The nanobody in this run covered a patch of ribosome-binding factor A from Polyangiaceae, made up of the face of a β-sheet, its adjoining loops and the edge of a helix. All the structures and outcomes here are a structural model's predictions, plausible but untested by experiment.

Target sequence: MGKDRSRSRAGARSGVDADSLFGGTAARKAQRKERQLCRQVQEAVSDALAALRDDVLQDVWVMDVEPAPDASRLAVIVRGGPSSPPDEVVARLERVAGYVRSEVAAAITRKRAPTLTFQVLPPEVAP

Starting nanobody: QVQLQESGGGLVQAGGSLRLSCAASGNIPISGSMGWYRQAPGKEREFVAAILRSGSTQYADSVKGRFTISRDNAKNTVYLQMNSLKPEDTAVYYCASISTNYWGQGTQVTVSS

A model of the two together, with the target as the first chain:
Amino acid sequence: MGKDRSRSRAGARSGVDADSLFGGTAARKAQRKERQLCRQVQEAVSDALAALRDDVLQDVWVMDVEPAPDASRLAVIVRGGPSSPPDEVVARLERVAGYVRSEVAAAITRKRAPTLTFQVLPPEVAP
Amino acid sequence: QVQLQESGGGLVQAGGSLRLSCAASGNIPISGSMGWYRQAPGKEREFVAAILRSGSTQYADSVKGRFTISRDNAKNTVYLQMNSLKPEDTAVYYCASISTNYWGQGTQVTVSS
Repeated sequence: MGKDRSRSRAGARSGVDADSLFGGTAARKAQRKERQLCRQVQEAVSDALAALRDDVLQDVWVMDVEPAPDASRLAVIVRGGPSSPPDEVVARLERVAGYVRSEVAAAITRKRAPTLTFQVLPPEVAP
Repeated sequence: QVQLQESGGGLVQAGGSLRLSCAASGNIPISGSMGWYRQAPGKEREFVAAILRSGSTQYADSVKGRFTISRDNAKNTVYLQMNSLKPEDTAVYYCASISTNYWGQGTQVTVSS
């Protein structure tokens, strides 16, 4: 009786061999593509906000873009300038959300652009 | 189902320390942006600290230098180390996944003078 190449102690695994356990390649590729998409969206959002002639939004910093929870729905995490209350940043972003989403869709050549949510953190205040 | 569970609250004297923990379960990884918020009786919830996906941290001005947010991905847990506690820090402390807007149930911190 030949031993298969699985020397693992995985007695109850159904239909999985050792090569499949190293098959995280598809997951790593998907994760890499997701990170790349998030970087592309971050750049597109930053560019879209910078192009607006809005005094509050020109000071907004896009801190990160994250899956929320996957690549079909992304959270854009931002911080406003030191003089801009988070509630005002939210209100300004809501007014331009359609424009920003349109710019993102144009910048990322996907068949289906992700939906975006905005999450506003308070500004950092100098001591 | 995604759940965030805070623990580590309690009663402590002013000047003391506590460490809050937030254990996550379900499919939402804590490697995204996570935060701590607090709500004192009769007040609105306020931001305390955040740790971003990158590892960068941000703090409310009132806790800067006294509180430290950290994350242990292996334990799927976020921490808030609270030092030099003041009575004004008395509140229910909530852990939140900022990117997905999921919230824990809260843990009470009471600082006596």

Numbering runs sequentially along each chain, without an antibody scheme, and every swap was made in the binder. At the outset, the binder's Ser33 and Ser99 hydrogen-bonded to the target's Glu66, and its Arg53 to the backbone of the target's Val65. Leu52, Ile98 and framework Phe47 rested on the target's Met63, Gln119 and Pro122, respectively. This design was the current lead going into the first step.

## Step 1: Leu52 and Ile98

The variant with leucine 52 to asparagine and isoleucine 98 to tyrosine was set against the current lead, and its predicted binding was far inferior. Leu52 in CDR2 had lain against the target's Met63, and Ile98 in CDR3 against Gln119; now the model could not place the binder reliably. A polar amide may suit methionine poorly, or the tyrosine may have been too bulky.

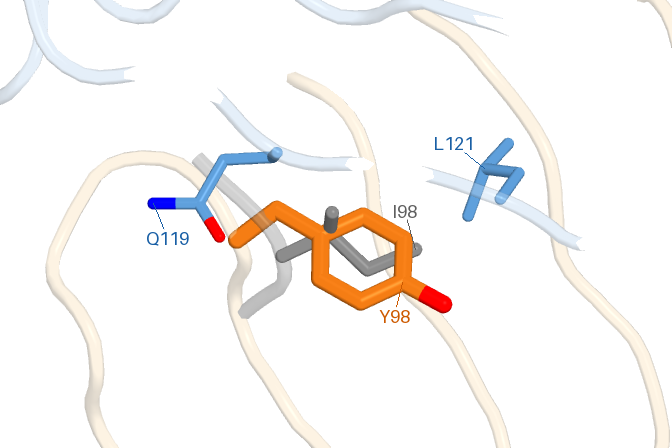
Isoleucine 98 to tyrosine, laid onto the earlier pose near the target's Gln119 and Leu121, with the old side chain gray, the new one orange and target residues blue. The close-ups each come from a single predicted structure, whose polar contacts are dashed; only those that persist from model to model count as bonds in the text.

## Step 2: Ser99 and Thr100

With serine 99 to alanine and threonine 100 to serine in place, the binder roughly matched the current lead in predicted binding. Ala99 gave up the hydrogen bond to the target's Glu66 but still leaned on it, while Ser100 only grazed Ala68, where threonine had packed. That hydrogen bond therefore looked dispensable. Neither swap was kept.

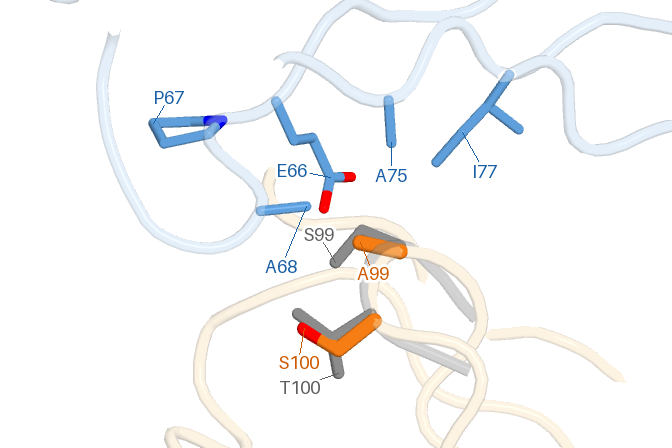
Serine 99 to alanine and threonine 100 to serine, beside the target's Glu66 and Ala68.

## Step 3: Arg53 and Ile98

One would expect the variant with arginine 53 to lysine and isoleucine 98 to asparagine to bind more weakly than the current lead. The binder settled in a different pose. Lys53 abandoned the target's Val65 and Glu66 to hydrogen-bond with its Gln58 and Asp59, and Asn98 left Gln119 for the target's Ser46, Val60 and Trp61. The new polar contacts apparently did not repay the loss of the original seat.

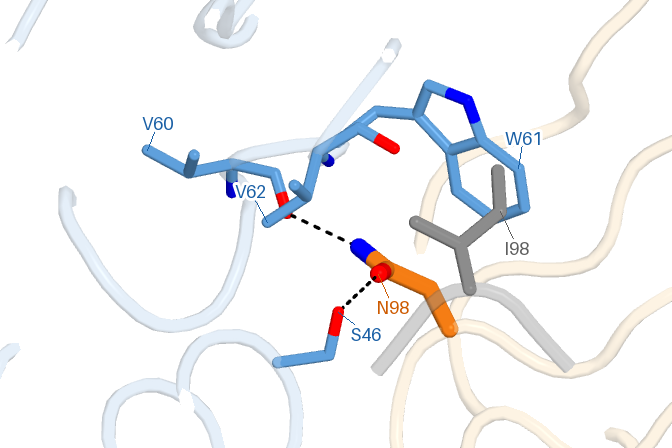
Isoleucine 98 to asparagine near the target's Ser46, Val60 and Trp61, with the old binder laid onto the new pose.

## Step 4: Ser33 and Ser54

Serine 33 to tryptophan and serine 54 to arginine strongly disfavored binding in the model, which found no dependable pose. Ser33 in CDR1 had held the target's Glu66 through both backbone and side chain, whereas Ser54 had no lasting contact. I suspect there was no room for an indole at 33, though the arginine may share the blame.

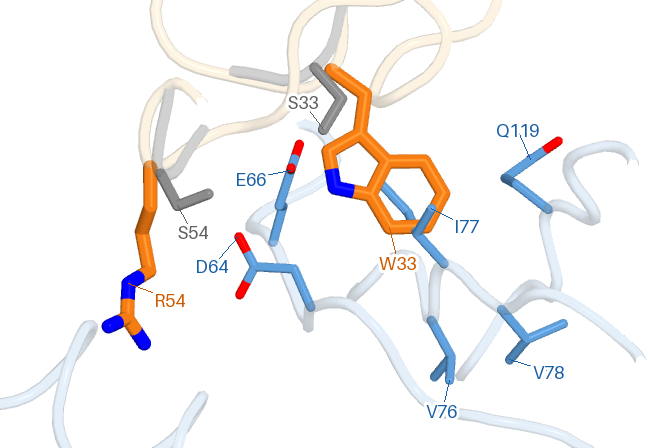
Serine 33 to tryptophan and serine 54 to arginine, laid onto the earlier pose near the target's Asp64, Glu66 and Ile77.

## Step 5: Gln58 and Thr100

The variant with glutamine 58 to isoleucine and threonine 100 to isoleucine was compared with the current lead, and its computed binding was superior. The binder's Gln58 had touched the target's Leu121 and Glu124 and hydrogen-bonded to the Pro122 backbone; Ile58 packed against Arg79 instead. Ile100 kept the target's Ala68 and added Pro69. Arginine's aliphatic stem and a proline ring both offer nonpolar surface, which may explain the gain. Both swaps were carried forward.

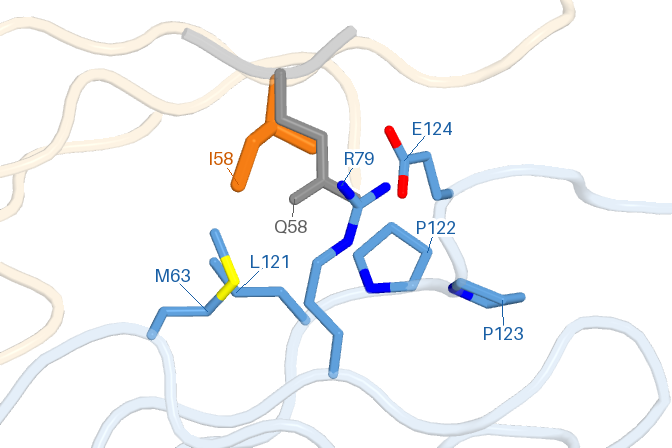
Glutamine 58 to isoleucine, among the target's Arg79, Leu121, Pro122 and Glu124.

## Step 6: Gly32 and Ser99

With glycine 32 to phenylalanine and serine 99 to alanine, the binder was predicted to outperform the current lead. Gly32 had merely brushed the target's Glu66, but Phe32 packed on Pro67, a classic partner for an aromatic ring. Ala99 traded serine's packing on Glu66 for light contacts there and around Ala68, Ala75 and Gln119. The ring was the likelier contributor, although it was not tested alone. Both were kept, and in this new lead the binder's Arg53 formed a salt bridge with Glu34 on the target's helix.

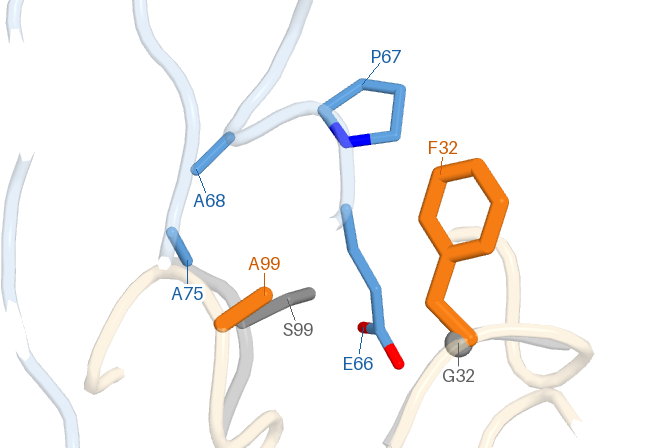
Glycine 32 to phenylalanine and serine 99 to alanine, beside the target's Glu66, Pro67 and Ala68.

## Step 7: Phe32 and Arg53

A variant carrying phenylalanine 32 to isoleucine and arginine 53 to leucine would be expected to bind far more weakly than the current lead. Ile32 lost the target's Pro67 and hardly reached Glu66. Leu53 stayed on Glu66 and made backbone hydrogen bonds to it and Asp64, but lost the Glu34 salt bridge and the packing on Arg35. These branched side chains probably lacked the reach of those they replaced.

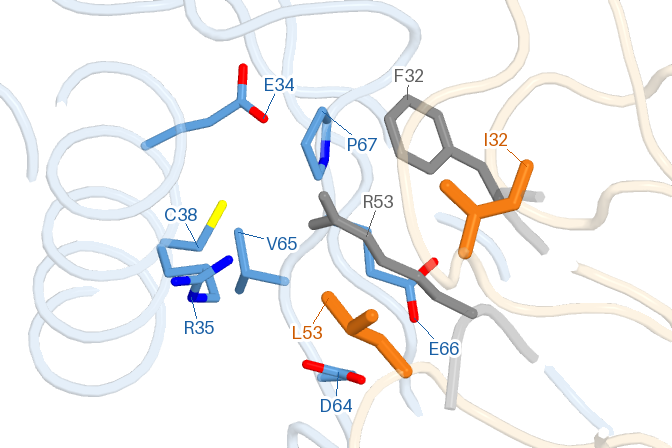
Phenylalanine 32 to isoleucine and arginine 53 to leucine, near the target's Glu34, Arg35, Glu66 and Pro67.

## Step 8: Ser54 and Ile58

Serine 54 to proline and isoleucine 58 to methionine, both in CDR2, disfavored predicted binding. Pro54 pressed on the target's Asp64, which serine had only skimmed, and Met58 kept Arg79 while adding Leu121. These fuller contacts did not explain the loss; proline may have strained the loop, or flexible methionine may have been costlier to order.

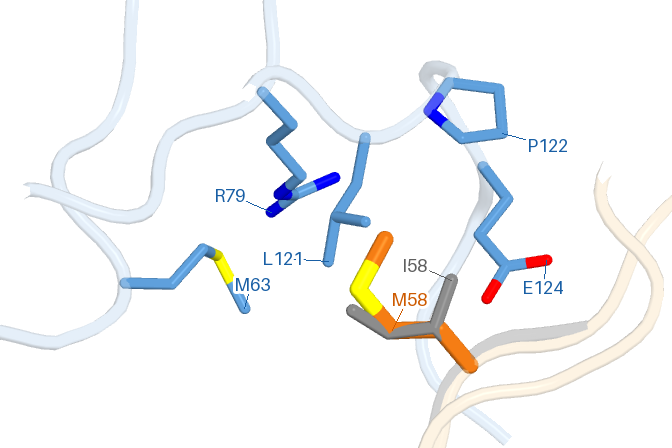
Isoleucine 58 to methionine near the target's Arg79 and Leu121, with the old binder laid onto the new pose.

## Step 9: Phe32 and Ile58

The variant with phenylalanine 32 to histidine and isoleucine 58 to lysine proved far inferior to the current lead in modelled binding. His32 stayed on the target's Pro67 and even hydrogen-bonded to its backbone. Lys58, however, left the target's Arg79 for Met63, plausibly repelled by the like charge. The binder's Arg53 also shifted from Glu34 to Asp64 and the Val65 backbone, so the change spread beyond the swapped positions.

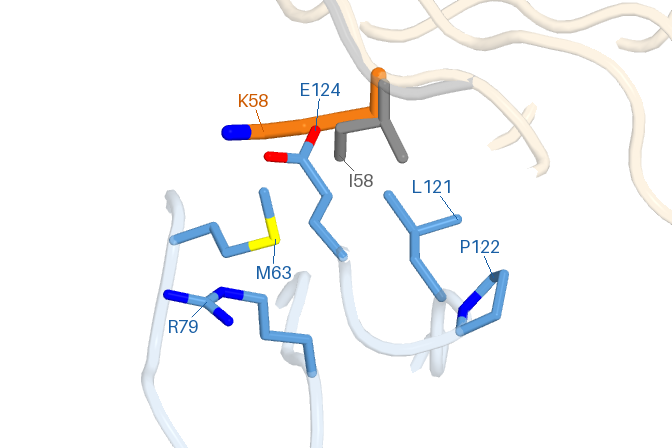
Isoleucine 58 to lysine, near the target's Met63 and Arg79.

## Step 10: Arg53 and Ser54

With arginine 53 to asparagine and serine 54 to glutamate, the binder underperformed the current lead in the prediction. Asn53 hydrogen-bonded to the target's Asp64 but lost arginine's contacts with Glu34, Arg35 and Glu66. Glu54 lost even serine's faint touch on Asp64. Removing a positive charge and adding a negative one probably suited this acidic stretch poorly.

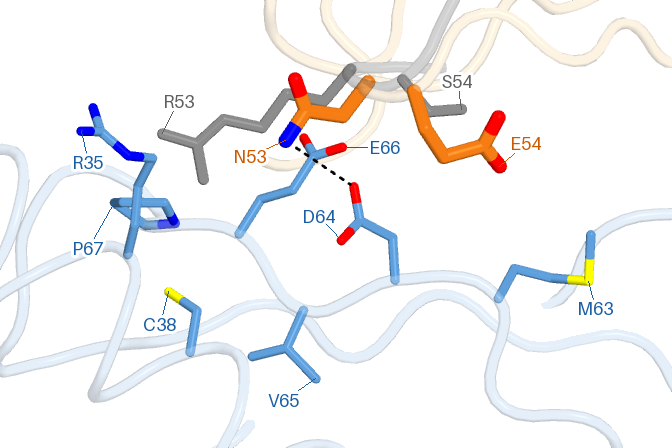
Arginine 53 to asparagine and serine 54 to glutamate, near the target's Arg35, Asp64 and Glu66.

## Step 11: Ser33 and Asn101

One would expect serine 33 to aspartate, together with asparagine 101 to serine, to give weaker binding than the current lead. Asp33 kept the backbone hydrogen bond to the target's Glu66 but lost the side-chain one, and set its carboxylate close to both Asp64 and Glu66. The binder's Phe32 came off Pro67, and Arg53 again left Glu34 for Asp64 and Val65. Since Ser101 grazed the target's Gln119 just as asparagine had, repulsion at 33 was the likelier cause.

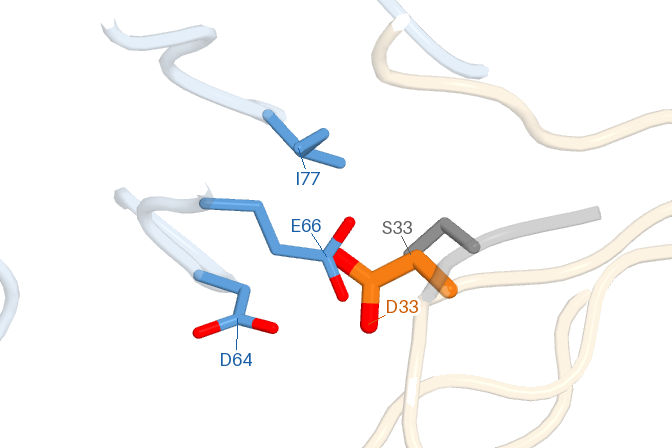
Serine 33 to aspartate, beside the target's Asp64 and Glu66.

## Step 12: Phe32 and Arg53

Phenylalanine 32 to tyrosine and arginine 53 to tyrosine had an essentially neutral influence on predicted binding. Tyr32 kept the target's Pro67, added packing on Glu66 and hydrogen-bonded to Glu34. Tyr53 lost the salt bridge but still lay against Arg35 and Glu66, with a backbone hydrogen bond to the latter. A positive charge at 53 thus seemed optional, at least when that packing survived and Tyr32 engaged Glu34. The current lead stood.

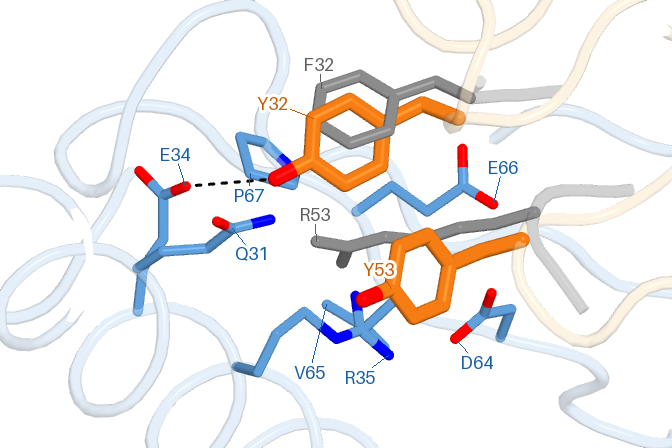
Phenylalanine 32 to tyrosine and arginine 53 to tyrosine, near the target's Glu34, Arg35, Glu66 and Pro67.

## Step 13: Phe32 and Ala99

The variant with phenylalanine 32 to tyrosine and alanine 99 to serine was practically indistinguishable from the current lead in computed binding. Tyr32 sat on the target's Pro67 as phenylalanine had, and Ser99 made the same glancing contacts as alanine. An added hydroxyl appeared tolerable at both sites, supporting the idea that the ring had driven the gain in step 6. Neither swap was adopted.

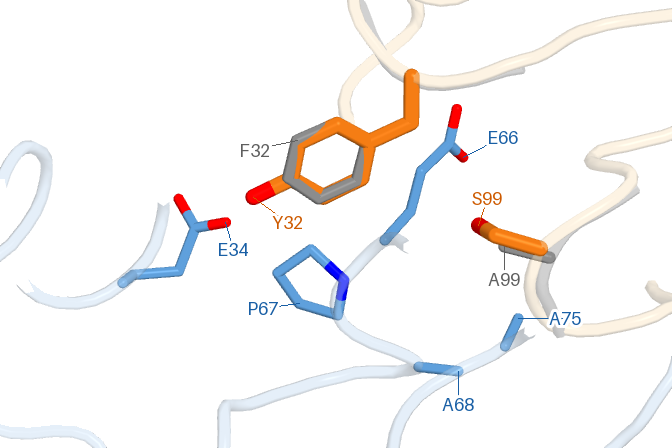
Phenylalanine 32 to tyrosine and alanine 99 to serine, around the target's Glu66, Pro67 and Ala68.

## Step 14: Arg53 and Ile98

With arginine 53 to aspartate and isoleucine 98 to proline, the binder was predicted to fall far short of the current lead. No trustworthy complex emerged. Aspartate reversed the charge of a residue that had touched the target's Glu34 and Glu66, while proline replaced a side chain that by now spanned Ile77, Gln119 and Leu121. Either could have been enough.

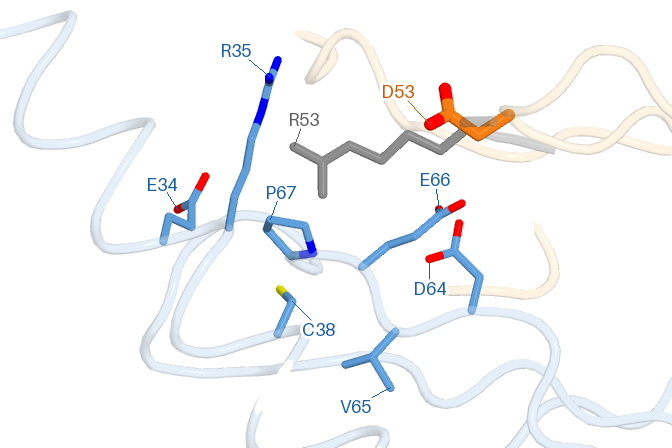
Arginine 53 to aspartate, near the target's Glu34, Asp64 and Glu66.

## Step 15: Ala50 and Asn101

The variant with alanine 50 to tyrosine and asparagine 101 to arginine would be expected to bind far more weakly than the current lead. Ala50 had only just reached the target's Leu121, and Asn101 its Gln119, yet the variant's placement was left uncertain. Those slight contacts did not account for the result, though a light touch need not mean room for a much larger side chain.

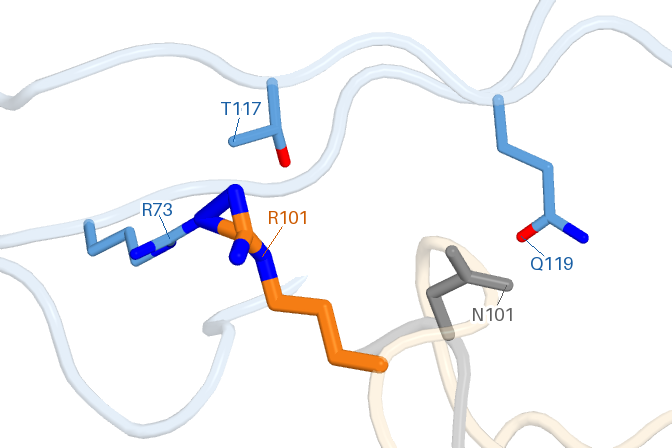
Asparagine 101 to arginine, near the target's Arg73, Thr117 and Gln119.

## Step 16: Ile30 and Ser56

Isoleucine 30 to threonine and serine 56 to isoleucine favored binding in the model. Position 30 had no persistent target contact before or after. Ser56 had none either, but Ile56 reached the target's Met63, the same residue that Leu52 covered. Burying more of that methionine was the natural explanation, although an indirect effect of Thr30 could not be excluded. Both swaps entered the current lead.

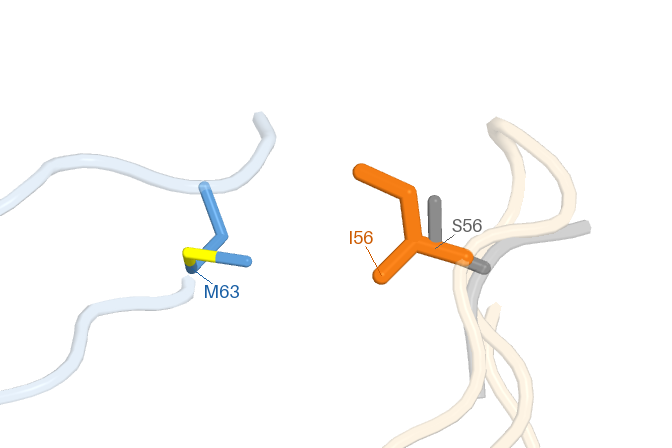
Serine 56 to isoleucine, beside the target's Met63.

## Step 17: Ile56 and Ala99

The variant with isoleucine 56 to valine and alanine 99 to leucine was set against the current lead, and its predicted binding was far inferior. Ile56 had packed on the target's Met63 and Ala99 on Glu66, but the model now gave no convincing arrangement. Valine removes only one carbon, so I would sooner suspect leucine of crowding a site that had accepted alanine and serine.

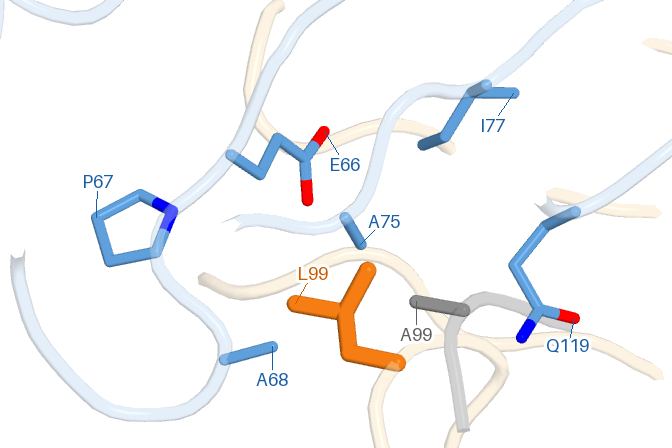
Alanine 99 to leucine, among the target's Glu66, Ala68, Ala75 and Gln119.

## The design and its target

The best design overall came from step 16 and carried Thr30, Phe32, Ile56, Ile58, Ala99 and Ile100. It was predicted to bind far better than the starting nanobody, with a confidently modelled interface.

Final nanobody: QVQLQESGGGLVQAGGSLRLSCAASGNIPTSFSMGWYRQAPGKEREFVAAILRSGITIYADSVKGRFTISRDNAKNTVYLQMNSLKPEDTAVYYCASIAINYWGQGTQVTVSS

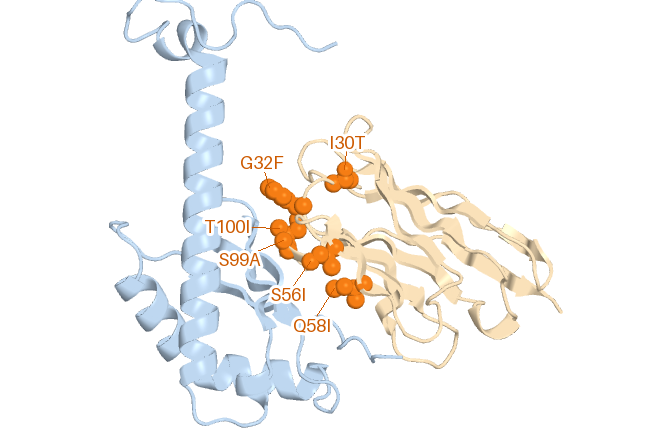
The whole final complex, with the target pale blue, the binder pale orange and the side chains that differ from the start as orange spheres.

The predictions favored a small polar anchor surrounded by nonpolar packing. The anchor was the binder's Ser33, hydrogen-bonded to the target's Glu66. Beside it, position 32 did best with phenylalanine or tyrosine on the target's Pro67, and position 99 with alanine or serine. Position 53 suited a side chain large enough to span the target's Arg35 and Glu66: arginine, which also paired with Glu34, or tyrosine when accompanied by Tyr32.

Elsewhere the model favored aliphatic side chains: Leu52 and Ile56 on the target's Met63, Ile58 on Arg79, Ile98 across Ile77, Gln119 and Leu121, and Ile100 on Ala68. Framework Phe47 and Asp61 completed the rim against the target's Pro122 and Val125.

Because the swaps came in pairs, the cautions are inferences. The predictions argued against acidic residues facing the target's Asp64 and Glu66, lysine beside its Arg79, extra bulk at binder positions 33, 50, 99 and 101, and giving up the aliphatic side chains at 52 and 98.